# A nanobody against a tetratricopeptide repeat protein

A glutamate near the end of a helix marks this site on a tetratricopeptide repeat protein from Bacteroidales. A proline-containing loop follows it, then another helix.

Target, possibly one domain of the protein: METIRQLINDNKTDEALRLLNEYIKKNASDDEAFYLRGNVYRKMGDIRQALNNYLTAMELNPDSPAQTAYNAQIKILDFYNKDMFNH

Starting nanobody: QVQLVESGGGLVQAGGSLRLSCTASGYTFEGNSNAWYRQAPGKERELVAAILMSGIIVYADSVKGRFTISRDNTKNTVSLQMDSLKPEDTAVYYCNAQELRPGGYGLRAFWGQGTQVTVSS

The predicted pose of the binder on its target:
């Protein structure tokens, strides 16, 4: 996990995603792994997958930091929709 | 108002079995996320088993092959069948339910009071 966190911090998102996919296959109950995969997808611009992974992290652990990350993405989407309505 | 009530805990010999049940009022398990957690004295609460909103079921490695989570939507109950119990399974077991918050801002969680499971050598 520490190696994966470092790859994310270094913006090596393709490598981080590959490692997380393999890790999750063997560790499907690890909420932090889904939180980190959500962060990777967010950095890649795949917001749908980011939200899906944050949701899974929250389902596995109600205290996951994914709750904050999920809400931040929803707030951005709501702001974007408000701006388009006002246009 | 949501209430979750656990039942089925108790004292059992190692190698034995118990079945925990969780019944909800003011909440419907079908279509939502449901889980069992446990907490032993001096340890953090840990996930035992979950049914995700997608329908996917996950287990902690320590209980795979021994525990089975199930949901009966007709009775609005979630159960945990615990077989081949070990002394290290001794803990308070908590029923957990989560649902999407109104307005779409993540999940809100509900917890039962917990039921004690004690596995003697």
């Amino acid at each position: 996990m520490e190696t994966i966190r470092q790859l994310i911090n270094d913006n090596k998102t393709d490598e981080a995603l590959r490692l997380l996919n393999e890790y999750i296959k063997k560790n499907a109950s690890d909420d932090e792994a889904f939180y980190l995969r959500g962060n990777v997808y967010r950095k890649m611009g795949d917001i749908r997958q980011a939200l899906n992974n944050y949701l899974t992290a929250m389902e596995l652990n109600p205290d996951s930091p994914a709750q904050t990350a999920y809400n931040a993405q929803i707030k951005i989407l709501d702001f974007y929709n408000k701006d388009m309505f006002n246009h | 108002q949501v209430q979750l009530v656990e039942s089925g805990g108790g004292l059992v010999q190692a190698g034995g079995s118990l079945r925990l049940s969780c019944t909800a009022s003011g909440y419907t398990f079908e279509g939502n996320s449901n889980a069992w957690y446990r907490q032993a004295p001096g340890k953090e609460r840990e996930l035992v088993a979950a049914i995700l909103m997608s329908g996917i079921i996950v287990y902690a490695d320590s209980v795979k092959g021994r525990f089975t989570i199930s949901r009966d939507n007709t009775k609005n109950t979630v159960s945990l069948q615990m077989d081949s119990l070990k002394p290290e399974d001794t803990a308070v077991y908590y029923c957990n339910a989560q649902e999407l918050r109104p307005g779409g801002y993540g999940l809100r969680a509900f917890w039962g009071q917990g039921t004690q499971v004690t596995v003697s050598s």

All structures and binding effects here are computed, not measured, and may be mistaken. Numbering is sequential along each chain, with no antibody scheme. Mutations always belong to the binder, and each round modifies the template, the best design so far.

## Round 1

Were the binder to carry p.Ser33Lys + p.Gly106Ile, how would it fare? Likely far worse than the template, with no reliable pose.

In CDR1, Ser33 hydrogen-bonds to and packs against target Glu59. In CDR3, Gly106 grazes target Met58, Gln67, Tyr70 and Asn71. Lysine suits glutamate's charge, but either larger side chain may lack room.

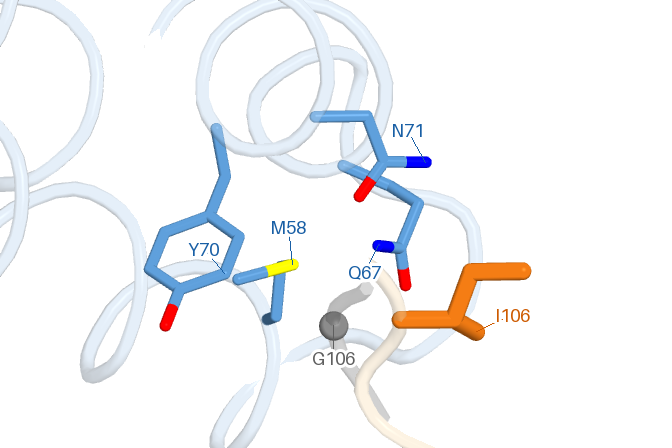
p.Gly106Ile beside Met58, Gln67, Tyr70 and Asn71, with the old side chain gray, the new one orange and target residues blue. The close-ups each come from a single predicted structure, whose polar contacts are dashed; some don't hold up in repeat predictions, and the text doesn't count them.

## Round 2

How does p.Gln98Leu + p.Tyr105Ile change binding? It is predicted to erode it severely, and docking becomes uncertain.

Both positions lie in CDR3. Gln98 hydrogen-bonds to the target backbone at Met58 and Glu59. Tyr105 rests on target Asn71, Ile74 and Lys75 and hydrogen-bonds to Asp78. Neither hydrocarbon side chain can supply those bonds.

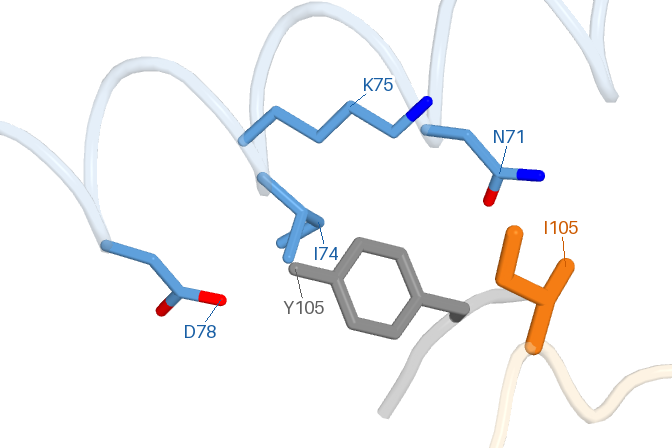
p.Tyr105Ile laid onto the template's pose near target Asn71, Ile74, Lys75 and Asp78.

## Round 3

Following p.Ser33Lys + p.Val58Arg + p.Arg101Met + p.Tyr105Arg, how does the binder compare with the template? It is expected to bind far worse.

No dependable pose emerges. Long cations replace Ser33, the Tyr105 ring and CDR2's Val58, which packs on target Leu60, perhaps spoiling close fits. CDR3's Arg101 only brushes target Gln67.

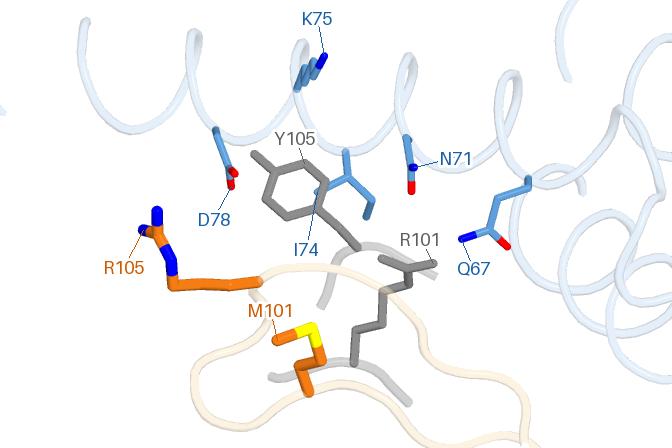
p.Arg101Met + p.Tyr105Arg overlaid on the template's pose near target Gln67, Asn71, Ile74, Lys75 and Asp78.

## Round 4

What happens to binding with p.Gln98Lys + p.Gly104Phe + p.Gly106Thr + p.Leu107Ile? Predicted binding falls steeply, with no trustworthy pose.

Leu107 packs on target Leu55, Met58 and Glu59, and its backbone hydrogen-bonds to Gln67. Isoleucine branches closer to the backbone and may fit poorly. Replacing Gln98 or stiffening CDR3 at two glycines could matter too.

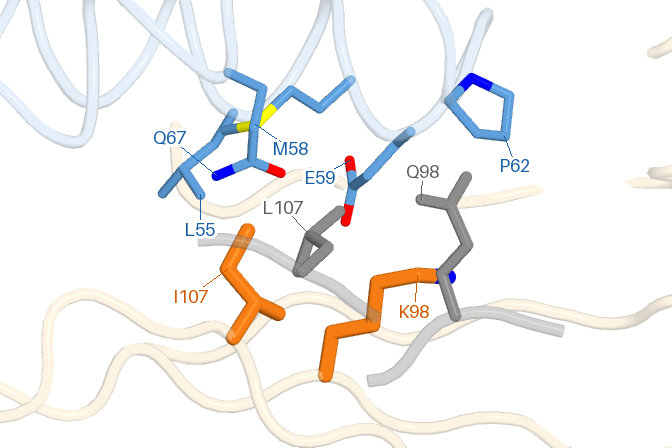
p.Gln98Lys + p.Leu107Ile beside target Leu55, Met58, Glu59, Pro62 and Gln67.

## Round 5

Is p.Ser33Met + p.Met53Asp a help, a hindrance or neither? A major predicted hindrance, leaving the pose unresolved.

In the template both residues hold target Glu59, CDR2's Met53 through packing and a backbone hydrogen bond. Methionine at 33 removes the hydroxyl, while aspartate at 53 may repel the glutamate.

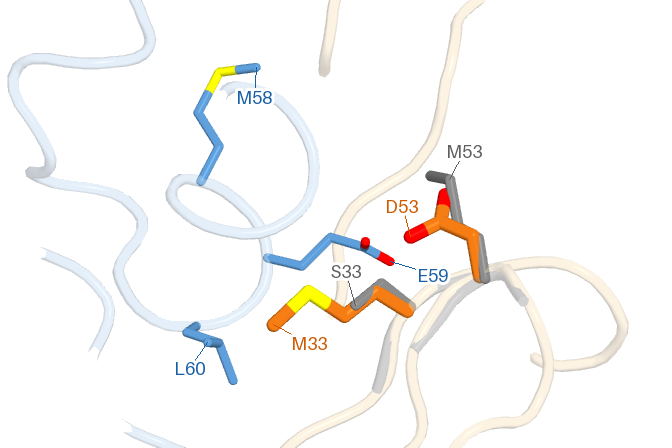
p.Ser33Met + p.Met53Asp placed on the template's pose by target Met58, Glu59 and Leu60.

## Round 6

How would a binder carrying p.Thr28Ile + p.Arg101Gly fare? Likely worse than the template.

CDR1 position 28 has no lasting target contact before or after. Gly101 gives up arginine's light touch on target Gln67, and the unmutated Ser33 loses its hydrogen bond to target Glu59. This suggests an indirect effect on loop placement.

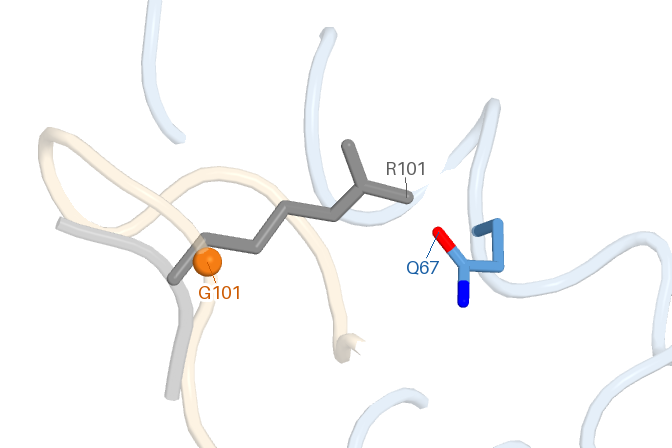
p.Arg101Gly near target Gln67.

## Round 7

What does p.Tyr105Leu + p.Leu107Gly do to binding? It weakens it greatly in the model, which cannot place the binder with confidence.

Leu105 has no hydroxyl for target Asp78, and Gly107 has no side chain to cover target Leu55 and Met58. CDR3 probably loses its grip on both helices.

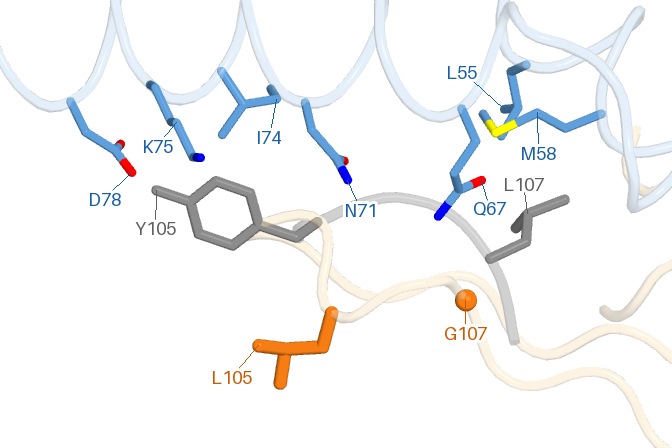
p.Tyr105Leu + p.Leu107Gly overlaid on the template's pose near target Leu55, Met58, Ile74 and Asp78.

## Round 8

After p.Gly104Leu + p.Tyr105Asp + p.Gly106Ser + p.Leu107Pro, how does the binder compare? It is predicted to bind far worse, without a settled pose.

Asp105 would bring negative charge toward target Asp78, and Pro107 lacks a backbone NH for hydrogen bonding. With both glycines also replaced, no single cause can be isolated.

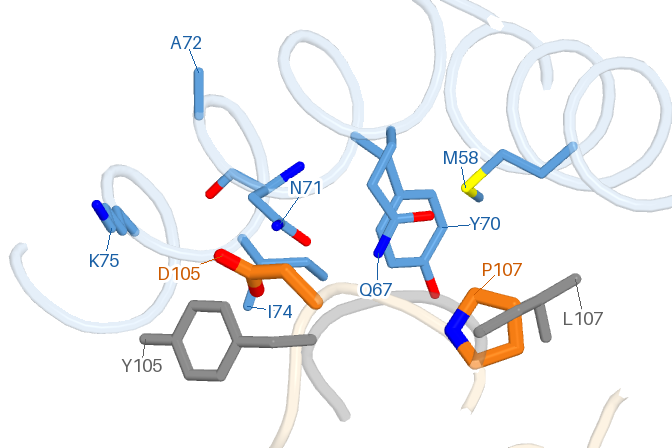
p.Tyr105Asp + p.Leu107Pro laid onto the template's pose near target Met58, Gln67, Tyr70, Asn71 and Ile74.

## Round 9

If p.Ile56Ser + p.Leu100Arg is introduced, what happens to binding? Predicted binding increases, and this becomes the template.

In CDR3, Leu100 only skims target Leu55, whereas the longer, polar Arg100 hydrogen-bonds to target Tyr70. That bond plausibly helps. CDR2 position 56 makes no stable contact either way, though its contribution cannot be excluded.

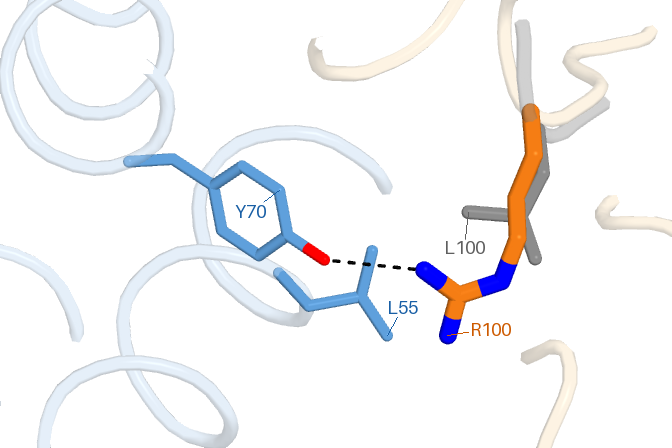
p.Leu100Arg with target Leu55 and Tyr70.

## Round 10

What is the verdict on p.Tyr59Leu + p.Gly104Pro? A large predicted hindrance, with no credible pose.

CDR2's Tyr59 only grazes target Ser29, and Gly104 is equally marginal against target Tyr70 and Ile74. Proline restricts the backbone next to Tyr105, but these faint contacts do not explain the result.

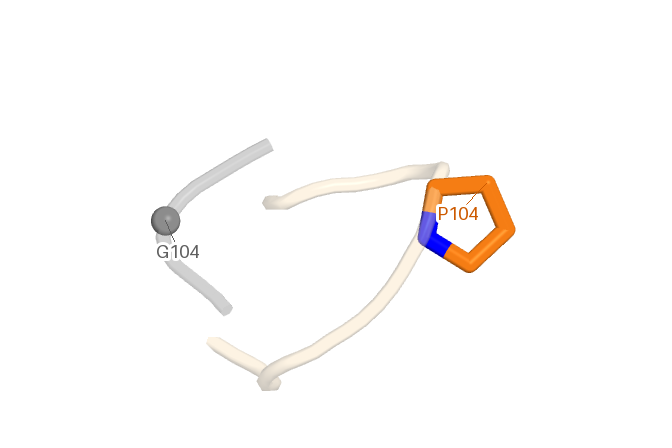
p.Gly104Pro laid onto the template's pose, with no target residue close enough to draw.

## Round 11

Were the binder given p.Arg101Leu + p.Gly104Pro, how would it do? Probably worse than the template.

Pro104 packs against target Ile74, but Leu101 no longer touches target Gln67, and Tyr105 loses its packing on target Asn71 and Lys75. The new contact may not make up for a less well seated tyrosine.

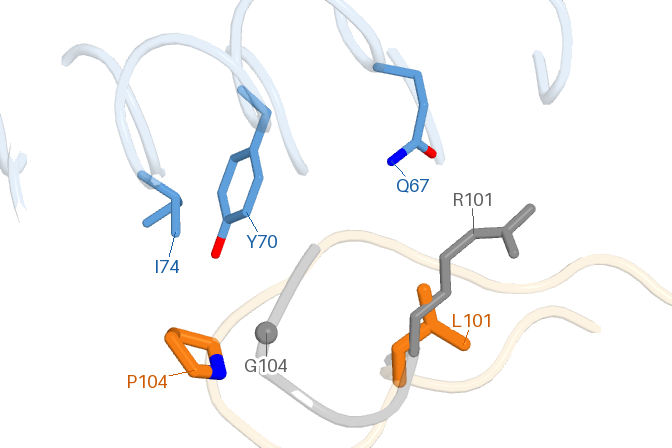
p.Arg101Leu + p.Gly104Pro near target Gln67, Tyr70 and Ile74.

## Round 12

How does p.Leu52Val + p.Arg100Trp affect binding? It is computed to erode it badly, leaving docking in doubt.

CDR2's Leu52 packs on target Glu59, which the shorter valine may not reach. Tryptophan replaces the flexible arginine that bonds to target Tyr70 with a rigid ring system. Either could be responsible.

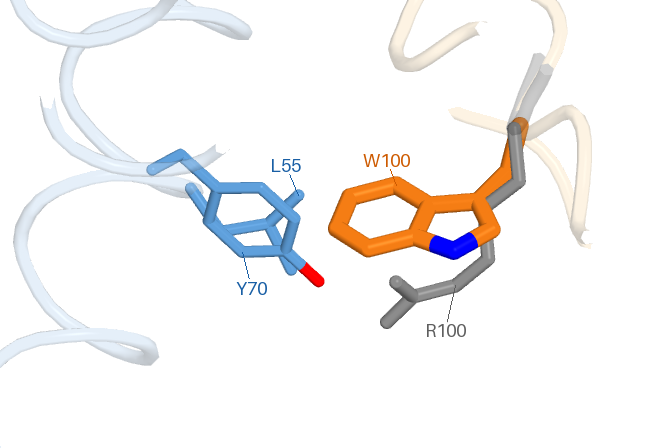
p.Arg100Trp overlaid on the template's pose near target Leu55 and Tyr70.

## Round 13

With p.Gly104Pro + p.Ala109Ser, how does the binder measure up? It is expected to bind far worse than the template.

CDR3's Ala109 packs on target Pro62, a nonpolar ring that the more polar serine only brushes. Pro104 grazes target Ile74, and Tyr105 again leaves target Lys75. These losses seem to outweigh Leu52's new packing on target Leu60.

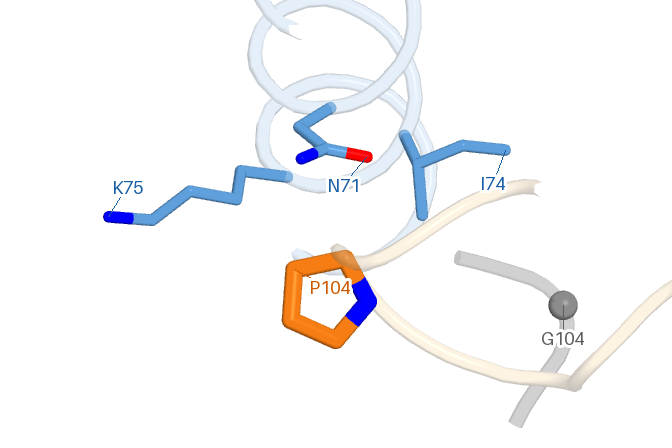
p.Gly104Pro near target Asn71, Ile74 and Lys75, with the old binder laid onto the new pose.

## Round 14

What becomes of binding with p.Ser33Lys + p.Gln98Glu + p.Gly106His + p.Leu107Arg? It drops sharply in the prediction, and the binder docks differently.

Lys33 abandons target Glu59 for Ser29 and a salt bridge with Asp31. Glu98 and His106 hold no stable contact, so the bonds from Gln98 to the target backbone and from Gly106 to target Asn71 are gone. Arg107 merely skims target Asp31 and Asn61. A new salt bridge apparently cannot replace the original network.

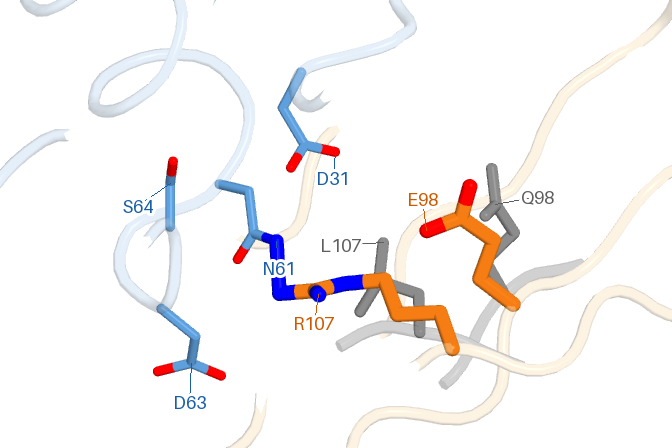
p.Gln98Glu + p.Leu107Arg near target Asp31, Asn61, Asp63 and Ser64, with the old binder laid onto the new pose.

## Round 15

Does p.Asn34Gln + p.Tyr59Leu help, hinder or neither? It is a predicted help, and both mutations enter the template.

CDR1 position 34 has no persistent target contact before or after, and Leu59 grazes target Ser29 as tyrosine did. The contacts leave the gain unexplained. Leu59 also appeared in round 10, so its companions evidently matter.

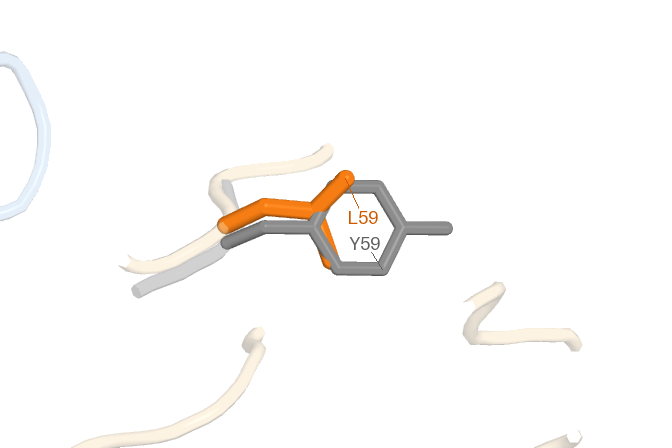
p.Tyr59Leu, with no target residue near enough to show.

## Round 16

How would the binder fare carrying p.Phe29Leu + p.Gly103Arg + p.Gly104Pro + p.Arg108Glu? Likely better, making this the template.

CDR1's Leu29 and CDR3's Arg103 and Glu108 make no lasting target contact. Pro104 brushes target Asn71 instead of Tyr70 and Ile74. Tyr105 gains packing on target Tyr70 and a backbone hydrogen bond to Asn71, while Gly106 loses its own bond there.

The loop may now seat the tyrosine better. Pro104 accompanied losses in rounds 10, 11 and 13, so its effect appears to depend on context, and no single mutation earns the credit.

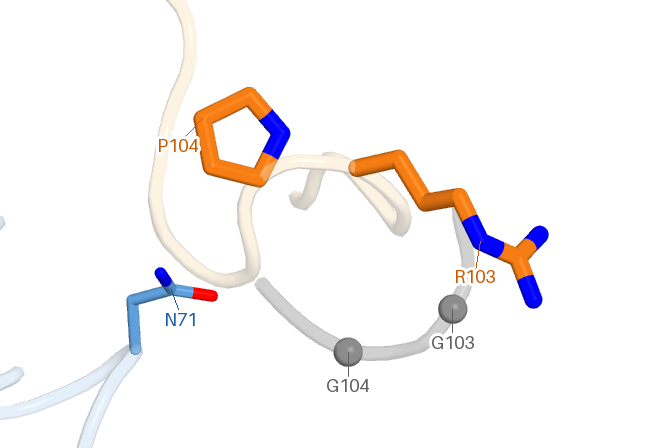
p.Gly103Arg + p.Gly104Pro near target Asn71, with the old binder laid onto the new pose.

## Round 17

How does p.Ser33Lys + p.Tyr105Gln alter binding? It is predicted to undermine it heavily, with no convincing pose.

Glutamine can hydrogen-bond but lacks the ring that spreads across target Tyr70, Asn71, Ile74 and Lys75. Lysine again replaces the compact serine beside target Glu59, so both contact regions may suffer.

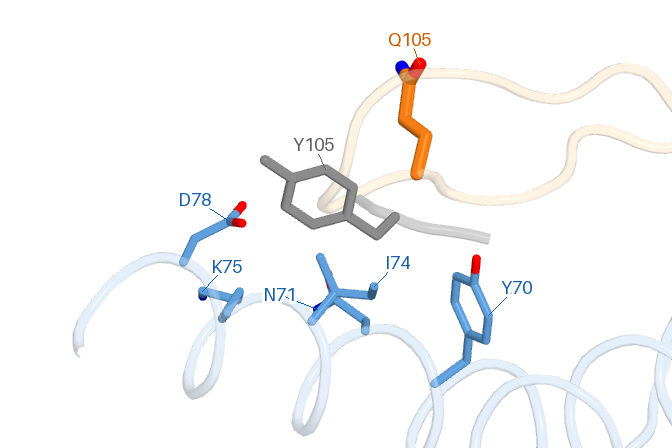
p.Tyr105Gln placed on the template's pose by target Tyr70, Asn71, Ile74, Lys75 and Asp78.

## Round 18

Following p.Leu52Phe + p.Tyr105Phe, how does the binder compare with the template? It is expected to bind far worse, and its placement is uncertain.

Phe105 keeps the ring but lacks the hydroxyl that bonds to target Asp78. Phe52 may also crowd target Glu59, so the hydroxyl's importance remains an inference.

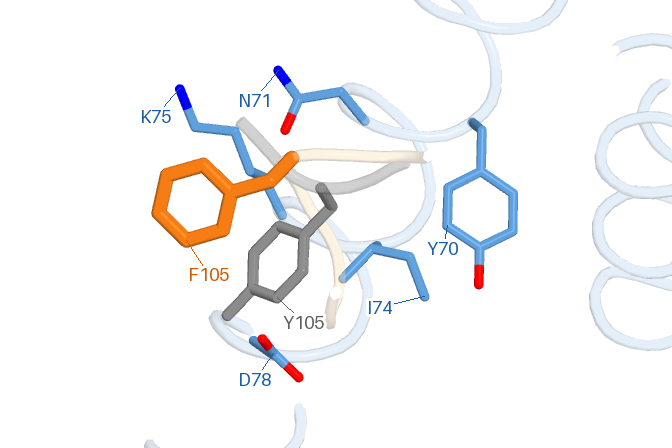
p.Leu52Phe's partner mutation, p.Tyr105Phe, overlaid on the template's pose near target Tyr70, Asn71, Ile74, Lys75 and Asp78.

## What this target wants

The best design comes from round 16 and retains the mutations of rounds 9 and 15. It is predicted to bind far better than the start, with a confidently modelled interface.

Final nanobody: QVQLVESGGGLVQAGGSLRLSCTASGYTLEGNSQAWYRQAPGKERELVAAILMSGSIVLADSVKGRFTISRDNTKNTVSLQMDSLKPEDTAVYYCNAQERRPRPYGLEAFWGQGTQVTVSS

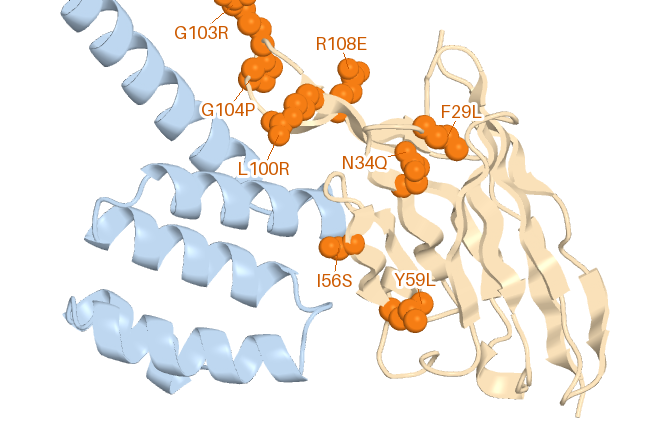
The final complex, target pale blue and binder pale orange, with side chains that differ from the start as orange spheres.

Around target Glu59, the predictions favor a small hydroxyl at binder position 33, hydrophobic packing from Leu52 and Met53, and Gln98's neutral amide against the target backbone. Binder Leu47 and Val58 cover target Leu60, whose backbone bonds to Tyr37. Ala109 and Trp111 give target Pro62 nonpolar partners, and framework Arg45 pairs with target Asp63.

In CDR3, they favor Leu107 against target Leu55 and Met58, a long hydrogen-bond donor at 100 for target Tyr70, and tyrosine at 105, its ring along the helix and its hydroxyl at target Asp78.

They disfavor bulk at 33 and replacement of Gln98, Arg101, Tyr105 or Leu107, though each was tested only alongside other mutations. The predicted gains come from combinations that keep these residues and vary positions with little or no initial target contact.